Designing a minibinder for a septal ring lytic transglycosylase RlpA family protein from Methylocella sp.

Target sequence: MMSPASVVYADALAGITDEFAVTASYYSSGKVTANGEAFDPDGFTAASRTMPFGTRLALRNPATGRTVVVRVNDRGPFIKGRDLDLARGAAEALGMIEAGVVSLKVARADAPAGRKLAAK

Starting binder sequence: DLKELFNKILDAFESFYNRLLKGKEKGEDFDYEAIYEGQKEFKRNSIKRIKNYAEKNKLSAKEKKEIIEIFKKFKRMRKKFKKEVKEIINR

Computed backbone of the complex, before any changes:
């Protein structure tokens, strides 16, 4: 049984190994995100149906071993089975462009997970 | 200024709509309840941004008239969008 807190929430978990999977794609078009920001297709942002704007997510692509931190500033995707849409820049950094749709592990979001990116 | 804020709201709405069209072209299986809830949230956030602008600024008579027209346009756009989404579902 899943609770709302277990969907995407890094700061509720103190453990270093607690991850869950999301199905993610990416997008590179649009002018303004749902929270009113100019959309930067090369940035490190994400669209989510439910997460509050400003939520930071540490994403790991198990196929490439790469990790990024993104900030939620948009809404969607509105496709069954799809949890997250990434700006192209984050998807490039994760090495997921050719795959298009991947399963990512979500981990702690309130601090940079390691060596990759400071939040903007 | 109010016109820039409204143009940003329109651009965000258009971006959302175009992403739905692109997903339809790919044959994606839409979550229509989530689309509807997303539109309700978008409306609430847009109204809040306009109200915040009005509270922080002394509005001219022209700007007061513009806010009324913005809300009318917003209502029409949402009605057209809801009709188009229903047509997509029924195809």
């Amino acid at each position: 049984m899943m609770s709302p807190a277990s969907v995407v929430y890094a700061d509720a978990l103190a453990g270093i190994t607690d991850e869950f999977a999301v199905t993610a794609s990416y997008y590179s078009s649009g002018k303004v995100t749902a929270n009113g920001e100019a959309f930067d297709p090369d940035g490190f942002t994400a669209a989510s149906r439910t997460m509050p704007f400003g939520t930071r997510l540490a994403l790991r692509n198990p196929a490439t071993g790469r990790t990024v931190v993104v900030r939620v500033n948009d809404r969607g995707p509105f496709i069954k089975g799809r949890d997250l849409d990434l700006a192209r820049g984050a998807a490039e950094a994760l090495g997921m462009i050719e795959a298009g749709v991947v399963s990512l592990k979500v981990a702690r979001a309130d601090a940079p997970a390691g060596r990759k990116l400071a939040a903007k | 200024d109010l016109k820039e804020l409204f143009n940003k709201i329109l651009d965000a709405f258009e971006s959302f709509y175009n992403r739905l069209l692109k997903g339809k072209e790919k044959g994606e299986d839409f979550d229509y309840e989530a689309i509807y809830e997303g539109q309700k949230e978008f409306k609430r956030n847009s109204i809040k941004r306009i109200k915040n602008y009005a509270e922080k600024n002394k509005l001219s008579a022209k700007e007061k008239k513009e806010i009324i027209e913005i809300f009318k346009k917003f209502k029409r756009m949402r009605k057209k969008f809801k009709k188009e989404v229903k047509e997509i579902i029924n195809r």

All structures and binding effects described here are computed estimates, which only experiments could confirm.

1. The first variant swaps D to E at position 29, in a binder loop. D29 rests against target K80, and their backbones share a hydrogen bond. Predicted affinity is similar to that of the starting design, which remains the parent sequence. E29 keeps these contacts and adds a salt bridge to K80, perhaps worth little because water competes for both charges.

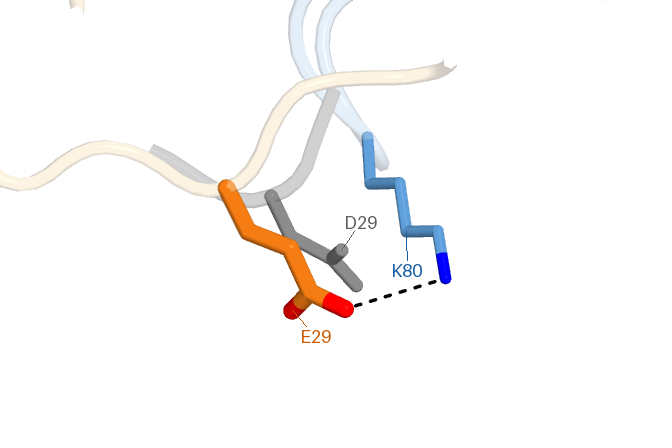
D to E at position 29 beside target K80, with the old side chain gray, the new one orange and the target blue. Dashes in these pictures mark polar contacts in a single prediction; the description keeps to bonds found in a majority of the models.

2. This variant combines F to W at position 16, in helix 1, with E to L at position 41, in helix 2. F16 packs against target F78, and E41 forms a salt bridge with target R75. The thing to know about this pair is that it greatly weakens the predicted interaction. No reliable bound structure emerges. Tryptophan may crowd F78 and leucine cannot pair with a charge, so either could be responsible.

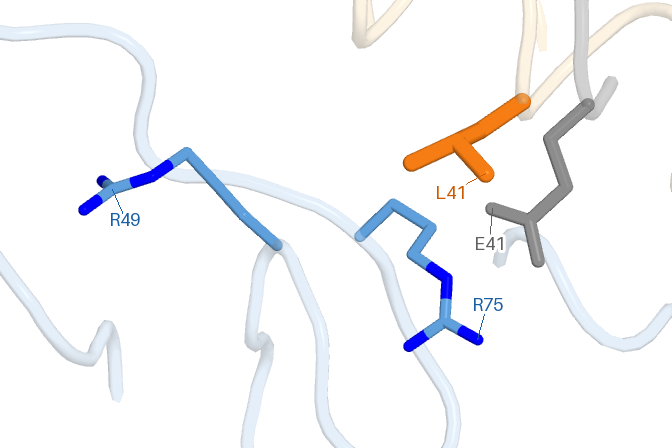
E to L at position 41, with target R49 and R75.

3. Next come D to S at position 11 and E to R at position 41. In helix 1, D11 lies against target K31 and V32, while E41 pairs with target R75. Honestly, this mutant looks like a large step backward in the model. Its placement is uncertain. Arginine facing R75 plausibly turns attraction into repulsion, though the smaller serine may also contribute.

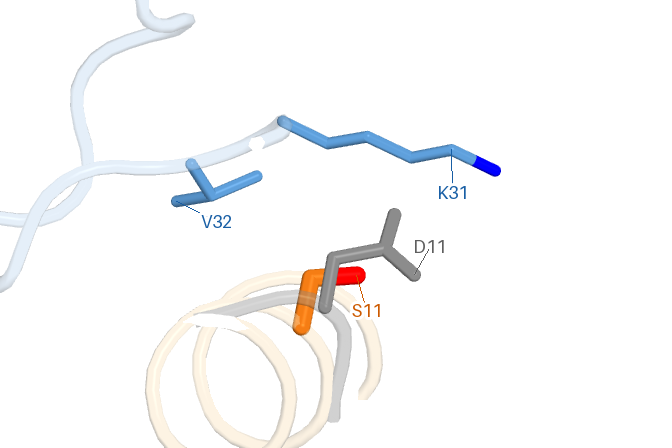
D to S at position 11, with target K31 and V32.

4. Here the swaps are R to M at position 19 and I to L at position 35. From helix 1, R19 packs against target Y27, forms salt bridges with D74 and D85, and hydrogen-bonds to the R75 backbone. From helix 2, I35 touches target F78. Predicted affinity is far lower than the parent's, with no dependable pose. Methionine cannot replace those polar bonds, a likely cost, although the leucine's share is unknown.

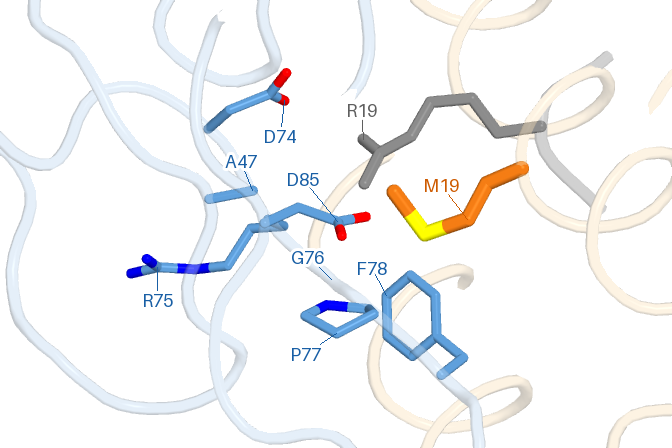
R to M at position 19, with target residues including D74, R75 and D85.

5. The binder loop receives F to Y at position 30 and D to A at position 31. F30 sits against target I79, and D31 makes a backbone hydrogen bond with target F78. Together these swaps sharply weaken the modelled interaction, and the binder cannot be placed reliably. Alanine can still make backbone bonds, so the trouble may be altered loop shape or the added tyrosine hydroxyl.

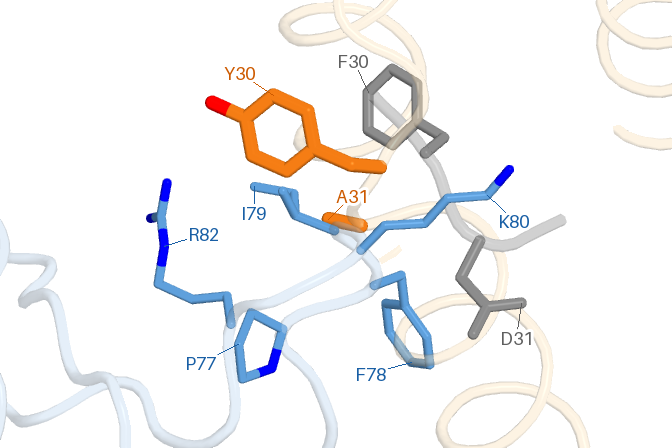
F to Y at position 30 and D to A at position 31, overlaid on the parent's pose, with target P77 to K80 and R82.

6. This variant pairs A to T at position 12 with I to K at position 35. A12, in helix 1, touches target V32, and I35 touches target F78. The prediction looks like a major step backward, without a trustworthy complex. Threonine may be too bulky beside V32, or lysine may bring an unwelcome charge to a nonpolar patch.

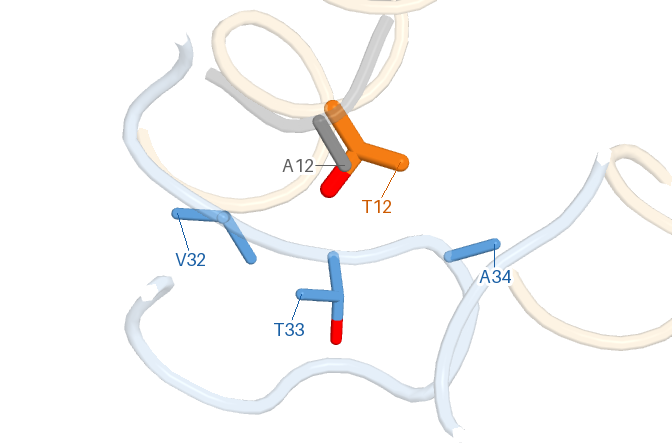
A to T at position 12, with target V32, T33 and A34.

7. Now D to E at position 29 joins I to V at position 67. D29 contacts target K80, whereas I67, in helix 3, has no lasting contact with the target. Computed affinity is similar, so the parent stays. E29 again forms its salt bridge and V67 stays off the interface, suggesting that neither swap matters much.

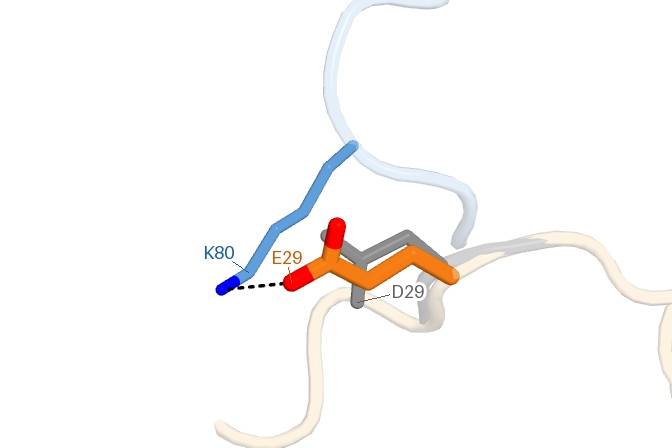
D to E at position 29, with target K80.

8. The single swap R to Q at position 19 replaces the partner of target Y27, D74, R75 and D85. The thing to know is that it weakens predicted binding, leaving the pose uncertain. Glutamine can form hydrogen bonds but is shorter and uncharged, which suggests that the target's aspartates need a positive partner.

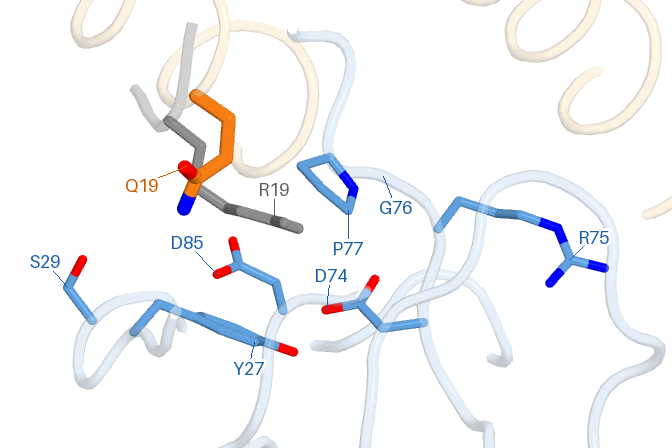
R to Q at position 19, with target residues including Y27, D74 and D85.

9. Another single swap is K to M at position 8, in helix 1, where K8 only grazes target V32. Honestly, this mutant looks like a large improvement in predicted binding, and it becomes the parent sequence. M8 packs against target V32 and G36. A flexible, uncharged side chain probably covers this nonpolar surface better than lysine does.

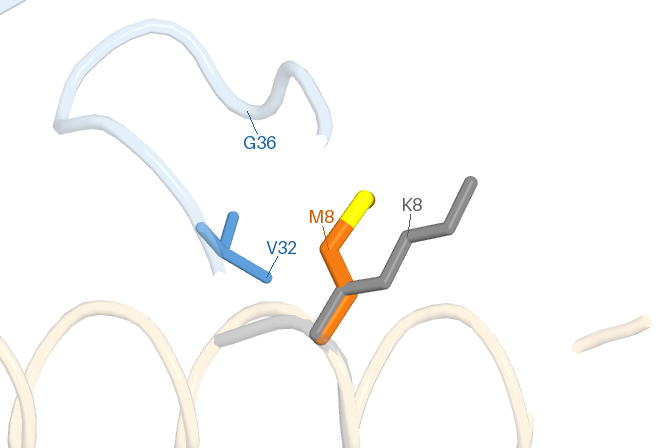
K to M at position 8, with target V32 and G36.

10. This variant makes F to L swaps at positions 30 and 42. F30 rests on target I79, while F42, in helix 2, has no persistent target contact. Predicted affinity is higher, and both swaps carry forward. L30 only brushes target F78, I79 and K80, L42 lightly touches target A34, and the binder's own A34 now packs against target F78. Helix 2 may settle more comfortably, but neither swap can be credited alone.

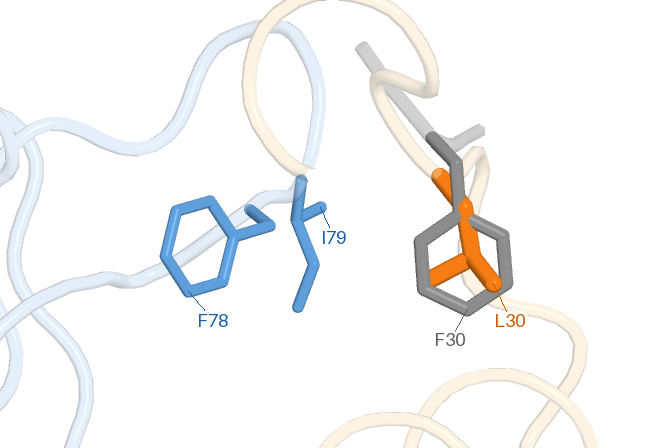
F to L at position 30, with target F78 and I79.

11. The swap R to K at position 19 again changes the partner of target Y27, D74, R75 and D85. It leaves the predicted interaction about where it was, and the parent keeps arginine. K19 holds the D74 salt bridge and the R75 backbone bond but loses Y27 and D85. Binder M8 also loses target G36, and binder K22 its hydrogen bond to target S29. Retaining the positive charge appears to be enough.

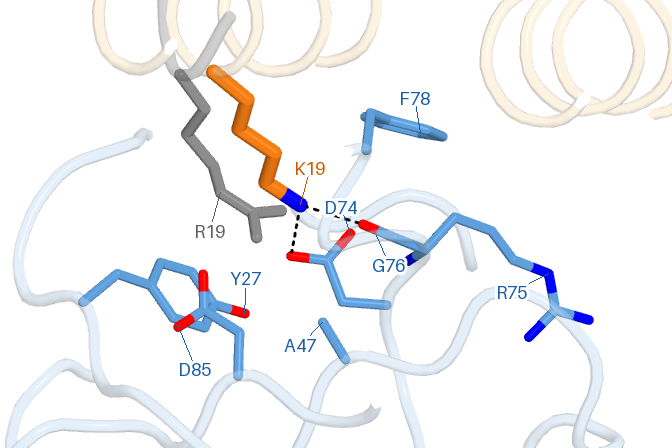
R to K at position 19, with target residues including Y27, D74, R75 and D85.

12. Next are R to Y at position 19 and L to K at position 30. R19 pairs with the target's aspartates, and L30 skims target F78 to K80. In the model this looks like a big step backward, with no convincing pose. Losing the charge at 19 is a likely cause, and lysine near target K80 may add repulsion.

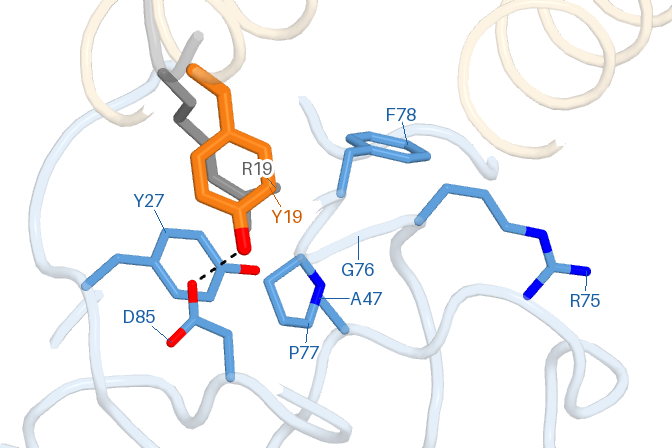
R to Y at position 19, with target residues including Y27, R75 and D85.

13. The same sites now take R to E at position 19 and L to D at position 30, replacing the partner of target D74 and D85 and a light contact with target F78 to K80. Predicted affinity is far lower, and the binding arrangement is unresolved. Glutamate would be expected to repel the aspartates, though D30 may also contribute.

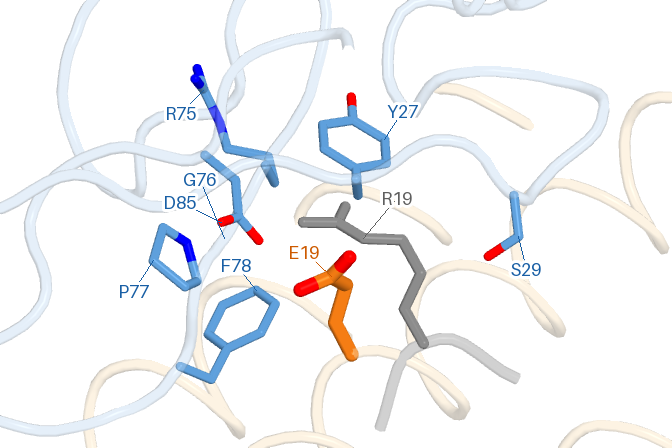
R to E at position 19, with target residues including Y27, R75 and D85.

14. This variant combines D to L at position 11 with L to F at position 30. D11 touches target K31 and V32, and L30 brushes target F78 to K80. The pair strengthens the predicted interaction and gives the new parent sequence. L11 packs against V32 alone, and the restored F30 makes only light contact. Binder M8, K22 and D31 lose contacts with target G36, S29 and K80, respectively. Leucine plausibly suits the nonpolar V32 better than aspartate, but its effect is not isolated.

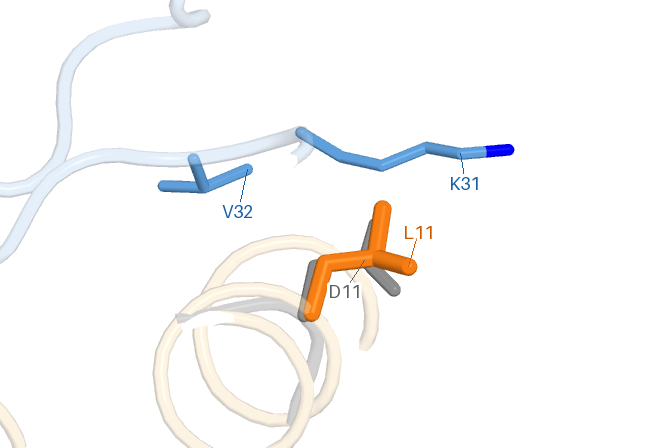
D to L at position 11, with target K31 and V32.

15. The lone swap here is I to W at position 35, where I35 packs against target F78. Honestly, the modelled mutant looks like a large step backward. W35 still touches F78, and binder F16, F30 and D31 gain contacts. However, binder S15 loses its backbone bond to target V32, R19 its salt bridge to target D85, and L20 its packing on F78. The bulky ring probably nudges helix 1 out of place.

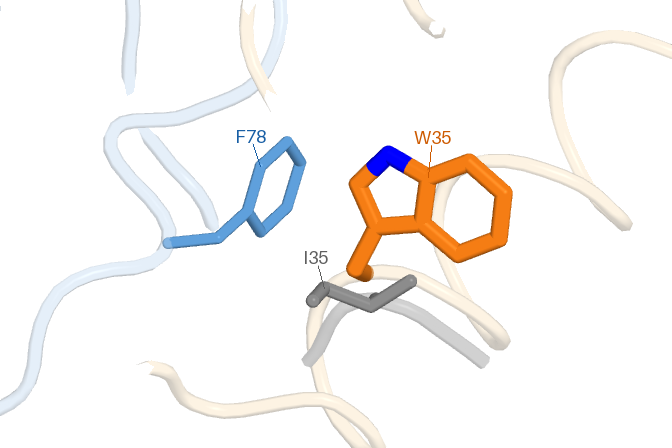
I to W at position 35, with target F78.

16. The loop now takes E to Q at position 28 and F to V at position 30. E28 packs against target I79 and forms a salt bridge with R82, while F30 grazes target F78 to K80. Computed affinity is far lower. Q28 keeps I79 but loses the salt bridge, and V30 still touches only lightly. Binder D31 gains target K80, while binder A34 loses target R49. The missing charge pair may explain the drop, though valine could also reshape the loop.

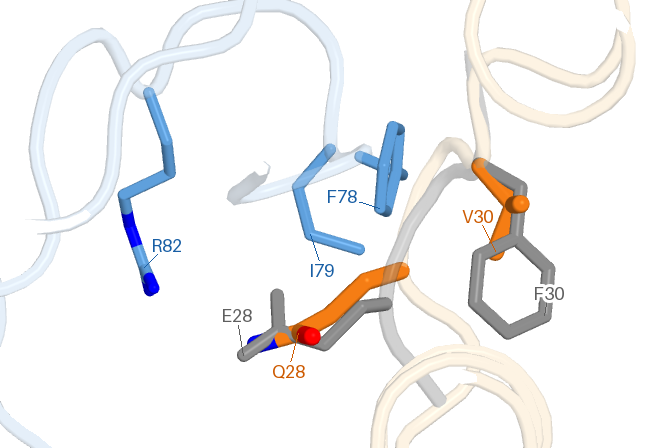
E to Q at position 28 and F to V at position 30, with target F78, I79 and R82.

17. This variant pairs F to M at position 16 with G to L at position 38. F16 packs against target F78, which G38, in helix 2, barely reaches. The combination greatly weakens predicted binding and yields no reliable pose. It may lose useful aromatic packing, add bulk where there is little room, or both.

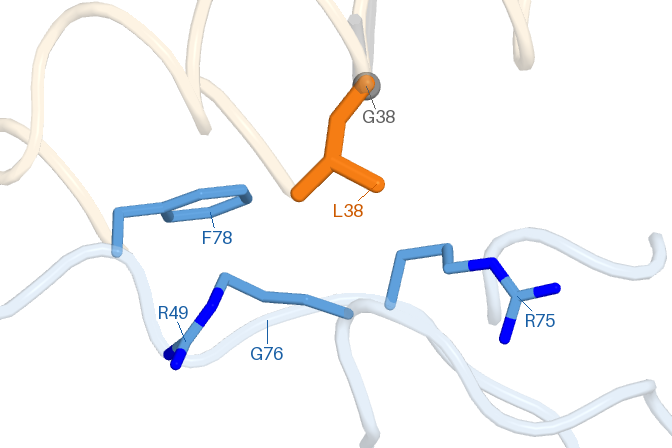
G to L at position 38, with target R49, R75, G76 and F78.

18. Here D to E at position 29 accompanies G to L at position 38. D29 contacts target K80, and G38 lies just beside target F78. The prediction looks like a major step backward. Yet E29 adds its salt bridge, L38 packs against target R75 and F78, and binder S15, F30 and D31 gain contacts, so the contacts do not explain the loss. Since E29 made little difference earlier, leucine is the likelier cause, perhaps through crowding.

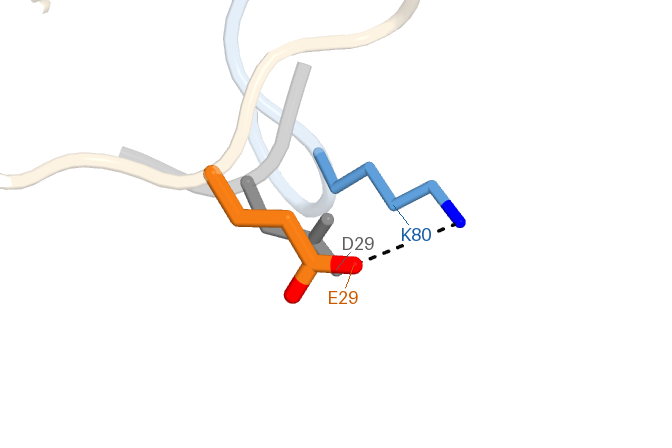
D to E at position 29, with target K80.

19. This variant combines Y to L at position 17 with I to V at position 35. Y17, in helix 1, makes no steady target contact, and I35 touches target F78. Predicted affinity is similar, so the parent stands. L17 stays off the interface and V35 keeps F78, while binder D29, F30 and D31 gain contacts with target I79 or K80. Valine, branched like isoleucine, seems to fit the same space.

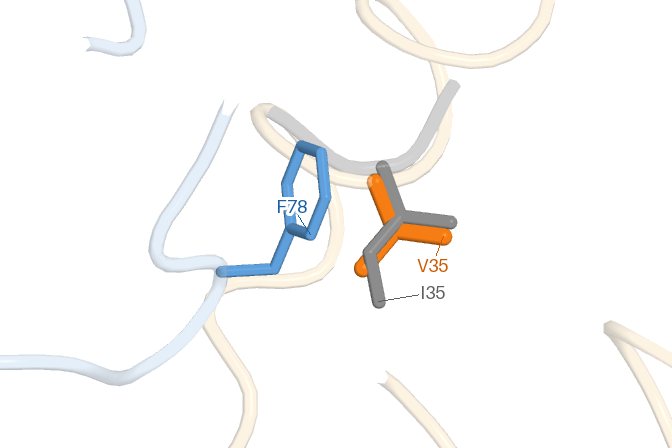
I to V at position 35, with target F78.

The best design overall is variant 14, with a confidently modelled interface and far stronger predicted binding than the start. Its net swaps are K to M at position 8, D to L at position 11 and F to L at position 42.

Final binder sequence: DLKELFNMILLAFESFYNRLLKGKEKGEDFDYEAIYEGQKELKRNSIKRIKNYAEKNKLSAKEKKEIIEIFKKFKRMRKKFKKEVKEIINR

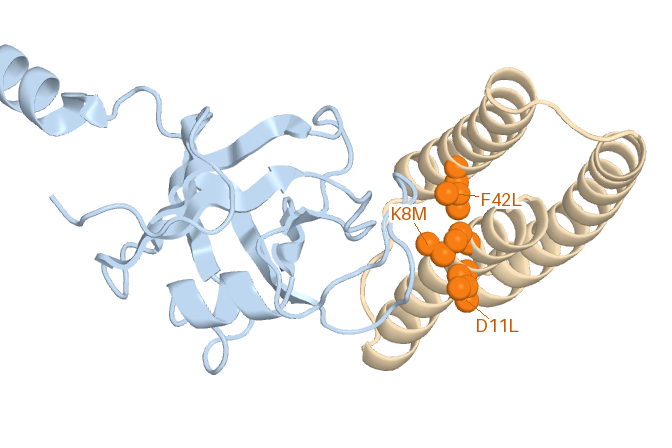
The final complex, with the target pale blue, the binder pale orange and side chains that differ from the start as orange spheres.

The predictions favor a binder that covers target V32 with nonpolar side chains: M8, whose benefit is the clearest, along with L11 and the small A12. Nearby, binder S15 hydrogen-bonds to the target backbone. Position 19 needs a positive charge, arginine or lysine, facing target D74 and D85. Target F78 is best surrounded by binder F16, L20 and a compact branched residue, isoleucine or valine, at 35, with glycine left at 38. Binder L42 adds packing against target A34.

The predictions also favor keeping binder E28 and E41 opposite target R82 and R75, though both were changed only alongside other swaps, and preserving the backbone bonds from binder positions 29 and 31 to target K80 and F78. They argue against a neutral or acidic residue at 19 and against extra bulk around F78, even when it adds contacts.